A nanobody against the EF1B nucleotide exchange domain of Dictyostelium

A methionine on a strand near the end of the chain marks this site, with other hydrophobic residues, a serine-rich loop and an acidic helix around it. The target was the guanine nucleotide exchange domain-containing protein of Dictyostelium translation elongation factor EF1B beta/delta, and the binder was a nanobody. All structures and binding changes came from a computational model of the interface, not from measurement.

Target: MTGKISIVFRVSPLDEETDIKEVESKVRSITKEGLLWGDSKIEPVFGDIKLLKILAVIDSSVSVEDIEQEISDFDDLVQSVTCENMSLI

Starting nanobody: QVQLVESGGGLVQAGGSLRLSCAASGSLSGANFMGWYRQAPGKQRELVAAINGRGMIGYADSVKGRFTLSRDNAKNTVYLQMNSLKPEDTAVYYCNVYKGREYWGQGTQVTVSS

The predicted pose of the binder on its target:
């Protein structure tokens, strides 16, 4: 079966004191069959607040909603998560 | 069990249009993936258009700007509007849905003559 899906997750840290590198490490610890993490960027947003944007490559069997929920469940590190790009590769 | 039935395939001249339909026997609410694959003779099946559970739609580069995926929730139907068709679009087109498990239609032939 040819065809993979790329999704970008935008992850907002809990607050300005939250280490964005720790956030990235926790997101990357999520493992699922059919999920591969790719490159990421850390983007300044406002003041000292930074966002994590991280690429996931997934099979059609992988629920984006489930990944968002797992990321959101890091409630000591993550304020919010959204998906912003979907590309077929 | 969900059953998927594709329709709308046929023979069309290059530059023409076709609209494929994929009708589901059960609700598509809550599906995490709905997509169209195509398979040309001697090639691997490829994903050309898809919509995920968040309503995000993606297209393969080879069809961007020419194909449009849409969904009619009231009819439990997903459509693929195919415009500006080329001979290289000739393939069997399959509807695929993932809702708890994977479902496939039997496919509909699209043939684009030059």

Numbering runs sequentially along each chain, not by an antibody scheme. Every mutation was in the binder, and each round was compared with the parent, the best design up to then.

Round 1 made Phe33→Ile + Asn96→Ser. Phe33, in CDR1, lay against target Ile5 and Ser60, while Asn96, in CDR3, only grazed Ser60. The pair was predicted to make the nanobody bind better, and was carried forward. Ile33 kept both partners and Ser96 had no steady contact. Binder Asn32 gained a hydrogen bond to the backbone of target Ser61, and binder Leu47 left target Ile5. A closer fit to the serine loop may explain the gain.

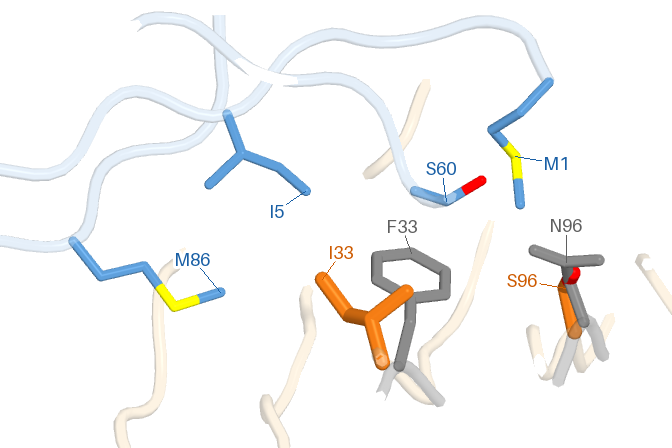
Phe33→Ile + Asn96→Ser near target Ile5 and Ser60, with old side chains gray, new ones orange and target residues blue. The close-ups each come from a single predicted structure, whose polar contacts are dashed; the text goes by what most predictions agree on, which may be fewer bonds.

Round 2 made Asn32→Thr + Ile33→Phe. Asn32 hydrogen-bonded to the backbone of target Ser60 and Ser61 and rested on Ser63; Ile33 met Ile5 and Ser60. This form was predicted to outperform the parent, and replaced it. Thr32 kept only the Ser63 contact, Phe33 had the same partners as isoleucine, and binder Tyr98 lost contact with Ser60. The contacts do not explain the improvement, though they suggest that isoleucine had not been essential to the earlier gain.

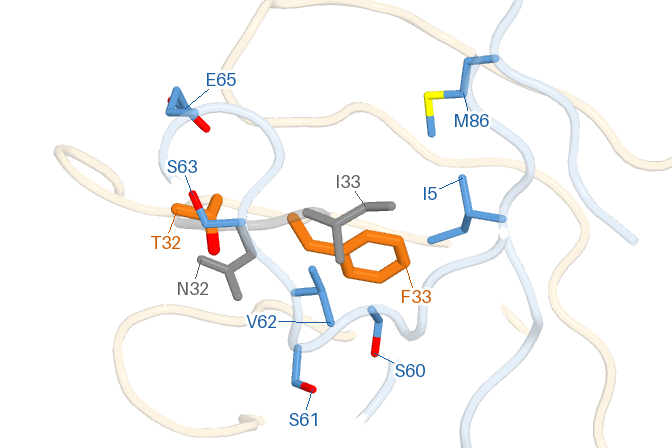
Asn32→Thr + Ile33→Phe beside target Ile5 and Ser60 to Ser63.

Round 3 made Ala50→Thr + Arg54→Lys in CDR2. Ala50 sat against target Leu88, while Arg54 lay along Glu65 and Cys83 and formed a salt bridge with Glu68. The variant was a far weaker predicted binder and could not be placed reliably. Lysine keeps the charge but lacks arginine's reach and forked hydrogen-bonding tip, and threonine may have crowded Leu88.

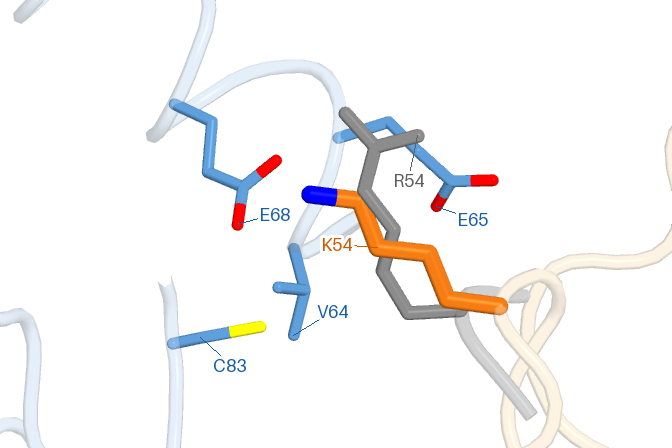
Arg54→Lys, overlaid on the parent's pose, near target Glu65, Glu68 and Cys83.

Round 4 made Thr32→His + Arg54→Asn + Met56→Val. Thr32 touched target Ser63, Arg54 paired with Glu68, and Met56, in CDR2, spread across Ile7, Cys83, Glu84 and Met86. Predicted binding strength shrank sharply. His32 bonded to the backbone of Ser60 and Ser61, but Asn54 offered Glu68 only a neutral hydrogen bond, Val56 reached only Cys83, and binder Leu47 left target Gly3. Losing the salt bridge and much of the methionine's packing probably outweighed the new bonds.

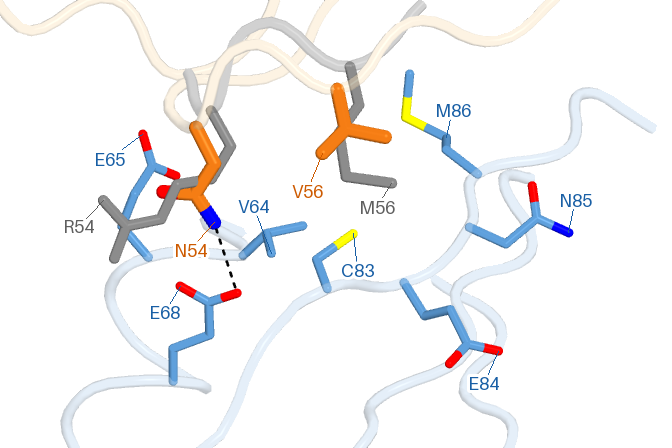
Met56→Val + Arg54→Asn near target Glu65, Glu68, Cys83 and Met86.

Round 5 made Asn52→His + Tyr59→Asp, both in CDR2. Asn52 rested on target Met86, and Tyr59 brushed Leu88. The pair was computed to be strongly affinity-reducing, and the binder's placement became uncertain. A ring may not fit beside Met86, and an added carboxylate could be unwelcome on an acidic target.

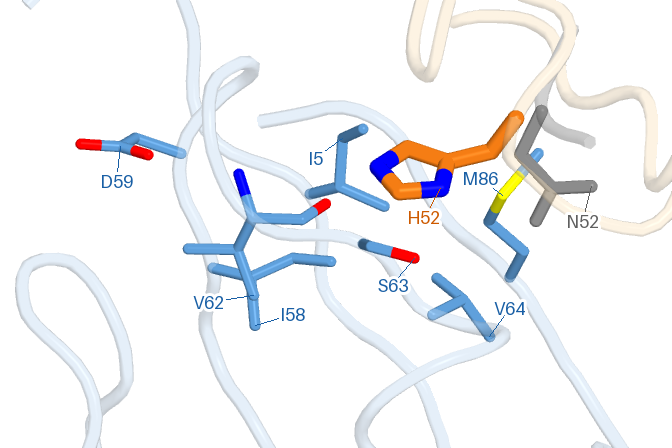
Asn52→His near target Val62, Val64 and Met86.

Round 6 made Asn52→Arg + Arg54→Ser + Glu102→Ala. Asn52 met target Met86, Arg54 held Glu68, and Glu102, in CDR3, lightly touched Met1 and Ser60. Bearing these mutations, the nanobody was expected to bind much less strongly, and no dependable arrangement emerged. Serine could not supply the salt bridge, and an arginine two positions earlier, in more hydrophobic surroundings, was apparently no substitute.

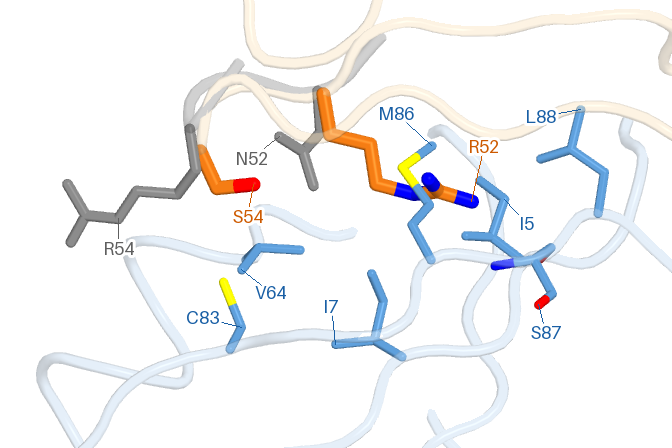
Asn52→Arg + Arg54→Ser, overlaid on the parent's pose, near target Val64, Cys83 and Met86.

Round 7 made Gly53→Val + Tyr98→Val. Gly53, in CDR2, grazed target Glu65, and Tyr98, in CDR3, leaned on Ser61. The pair made predicted binding far worse and left the complex ill defined. Both positions face polar groups, to which a valine side chain can offer no hydrogen bond.

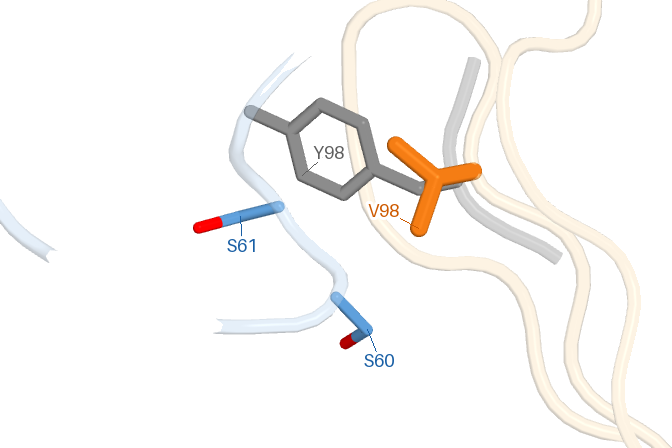
Tyr98→Val beside target Ser60 and Ser61.

Round 8 made Arg54→Pro + Tyr59→His. Arg54 contacted target Glu65, Cys83 and Glu68, whereas Tyr59 hardly reached Leu88. This form performed far worse than the parent in the prediction. Pro54 lay against Val64 and Glu65 without the salt bridge, and His59 remained as peripheral as tyrosine. The lost ion pair was the likelier cause, although proline also constrains the backbone.

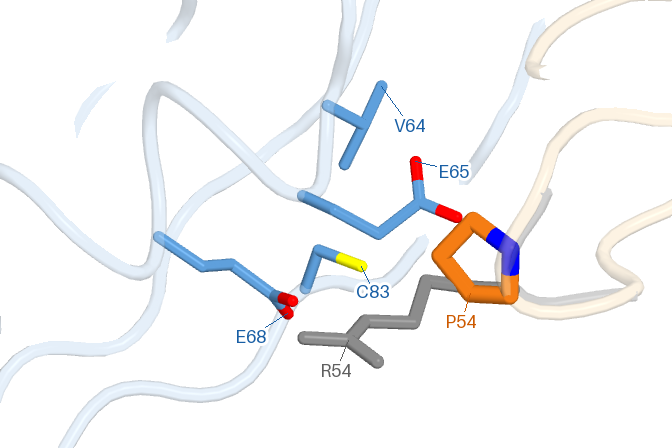
Arg54→Pro near target Val64, Glu65, Glu68 and Cys83.

Round 9 made Gly58→Phe + Tyr98→Phe. Gly58, in CDR2, skimmed target Met86 and Leu88, and Tyr98 rested on Ser61. The result was a much weaker predicted binder with no trustworthy placement. Position 98 lost only a hydroxyl, whereas position 58 gained a whole ring close to the target's strand, so crowding there is a plausible reading.

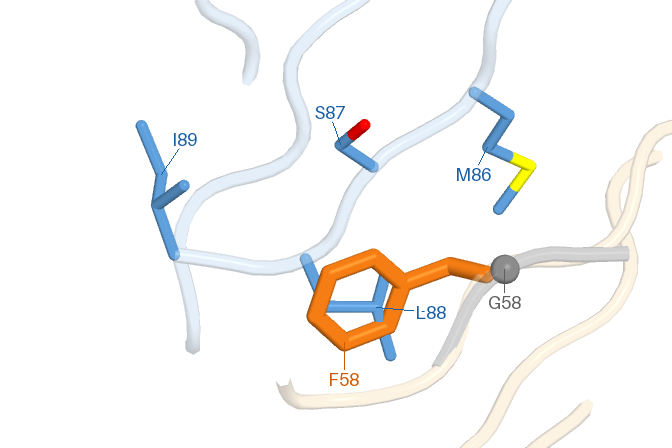
Gly58→Phe, overlaid on the parent's pose, beside target Met86 to Ile89.

Round 10 made Thr32→Asn + Gly58→Lys. Thr32 lay on target Ser63, and Gly58 just reached Met86 and Leu88. Computed binding strength fell steeply, and the geometry was unresolved. Asparagine had been accommodated at position 32 before, so suspicion falls mainly on the long lysine, again suggesting little room at 58.

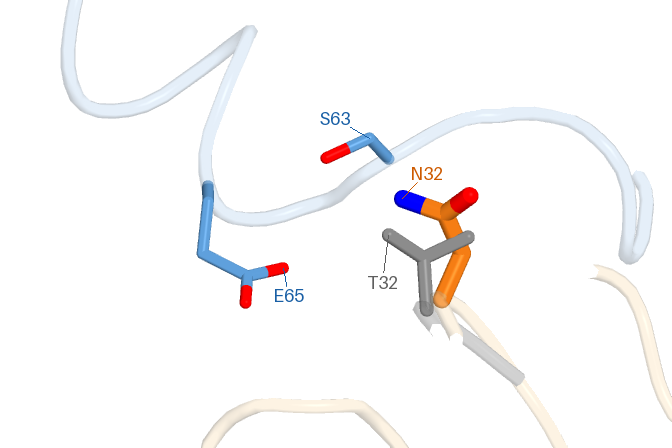
Thr32→Asn, overlaid on the parent's pose, near target Ser63 and Glu65.

Round 11 made Thr32→Asn + Gly53→Ser. Thr32 contacted target Ser63, and Gly53 sat at the edge of Glu65. The pair was predicted to be affinity-reducing. Yet Asn32 added a hydrogen bond to the Ser60 backbone, Ser53 added one to Glu65, and binder Tyr98 regained Ser60. These contacts do not account for the decline, though it agrees with round 2 in pointing to threonine over asparagine.

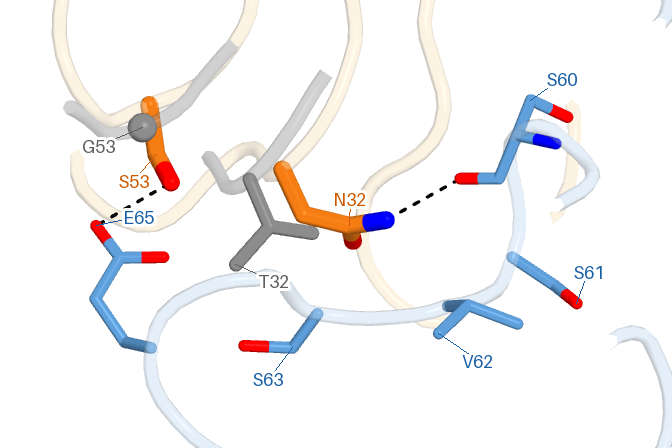
Thr32→Asn + Gly53→Ser beside target Ser60 to Ser63 and Glu65.

Round 12 made Arg54→Phe + Tyr59→Lys + Glu102→His. Arg54 paired with target Glu68, while Tyr59 had only marginal contact with Leu88, and Glu102 with Met1 and Ser60. So mutated, the nanobody was expected to bind far less strongly, and its position was uncertain. An uncharged ring facing two glutamates was probably the main liability.

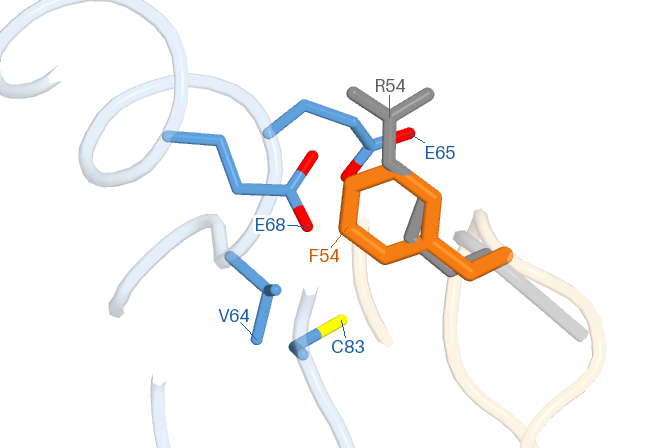
Arg54→Phe, overlaid on the parent's pose, near target Glu65 and Glu68.

Round 13 made Arg54→Trp + Ile57→Leu + Gly58→Phe, all in CDR2. Arg54 engaged the target's helix, Ile57 grazed Met86, and Gly58 grazed Met86 and Leu88. Together they made modelled binding far worse. The nanobody docked differently, with Trp54 against target Val8, Lys53, Glu84 and Asn85, the Leu57 backbone bonded to Asp39, and Phe58 on Leu36 and Val57. The shift suggests that the original site could not accommodate this bulkier loop.

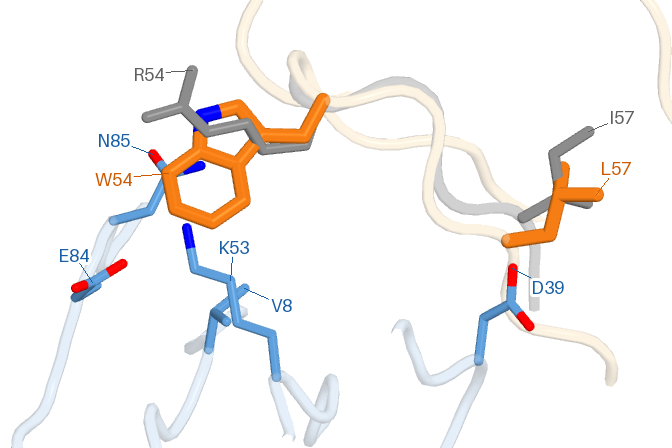
Arg54→Trp + Ile57→Leu, with the parent laid onto the variant's pose, near target Val8, Asp39, Lys53, Glu84 and Asn85.

Round 14 made Gly53→Asp + Tyr59→Leu + Tyr98→Asn. Gly53 scarcely met target Glu65, Tyr59 brushed Leu88, and Tyr98 leaned on Ser61. This form was predicted to perform better, and became the parent. Asp53 hydrogen-bonded to Ser63 and to the backbone of Val64 and Glu65. Backbone amides at the start of a helix suit a carboxylate, which may have offset the like charge of Glu65 nearby.

Asn98 hydrogen-bonded to target Ser60 and still touched Ser61, while Leu59 stayed peripheral. Binder Thr32 gained a bond to the Ser60 backbone and contact with Ser61 and Val62, although binder Ala50 left Leu88. The richer polar network probably helped, but no mutation can take the credit alone.

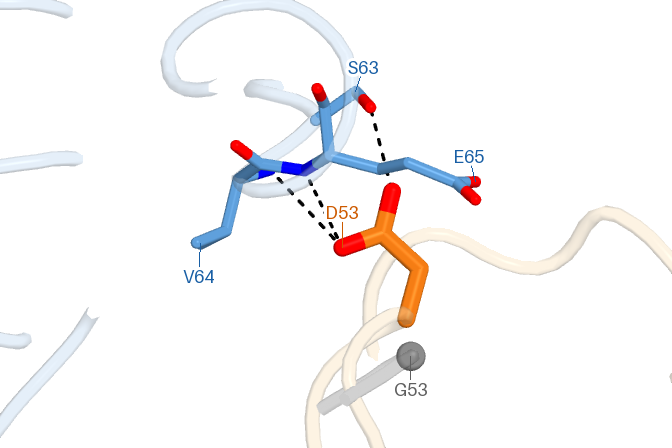
Gly53→Asp beside target Ser63, Val64 and Glu65.

Round 15 made Asp53→Lys + Asn98→Asp. Asp53 was bonded to target Ser63 and the start of the helix, and Asn98 to Ser60. The variant was a far weaker predicted binder, without a reliable placement. Lysine might seem to complement Glu65, but it cannot accept hydrogen bonds from backbone amides. Asp98 also exchanged a hydrogen-bond donor for a negative charge, so either could have been responsible.

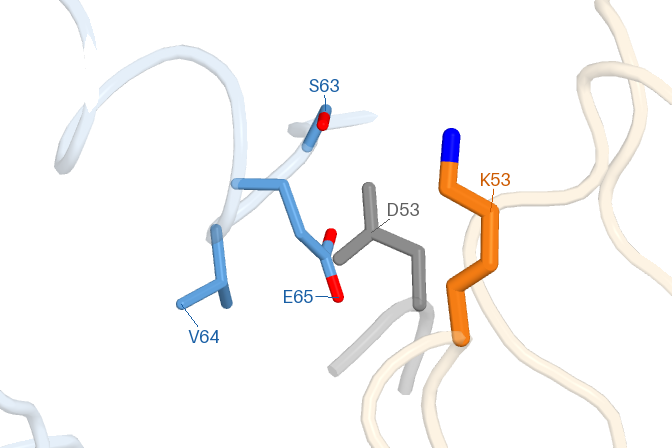
Asp53→Lys beside target Ser63, Val64 and Glu65.

Round 16 made Asn52→Asp + Asp53→Val + Arg54→Phe. Asn52 lay on target Val64 and Met86, Asp53 capped the helix, and Arg54 paired with Glu68. Predicted binding strength dropped greatly, and no credible complex resulted. The likely reason was that both polar links to the helix were removed while a charge was placed beside hydrophobic residues.

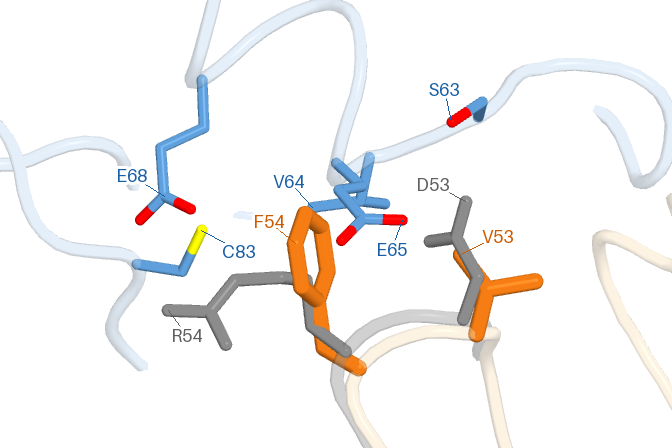
Arg54→Phe + Asp53→Val, overlaid on the parent's pose, near target Ser63, Val64, Glu65 and Glu68.

The best design was that of round 14, which differed from the start by Asn32→Thr + Gly53→Asp + Tyr59→Leu + Asn96→Ser + Tyr98→Asn. It was predicted to bind far better than the starting nanobody, with a confidently modelled interface.

Final nanobody: QVQLVESGGGLVQAGGSLRLSCAASGSLSGATFMGWYRQAPGKQRELVAAINDRGMIGLADSVKGRFTLSRDNAKNTVYLQMNSLKPEDTAVYYCSVNKGREYWGQGTQVTVSS

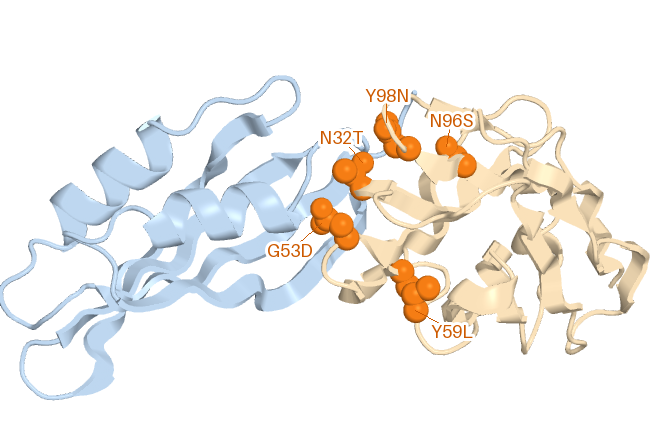
The final complex, with the target pale blue, the binder pale orange and side chains that differ from the start as orange spheres.

At the target's helix, the predictions favored a short hydrogen-bond acceptor, binder Asp53, and a long cation, binder Arg54, reaching Glu68. Along the serine loop they favored the compact polar side chains of binder Thr32 and Asn98. The strands were best served by hydrophobic packing, with binder Met56 stretched across Ile7 and Cys83 to Met86, Phe33 on Ile5 and Leu47 on Leu88, and a small, neutral Asn52 beside Met86.

The predictions disfavored every variant that replaced binder Arg54 or Asn52, enlarged Ala50 or Gly58, shortened Met56, or put valine or lysine at 53. Since mutations always came in groups, these preferences remain inferences, best supported for the repeatedly tested arginine.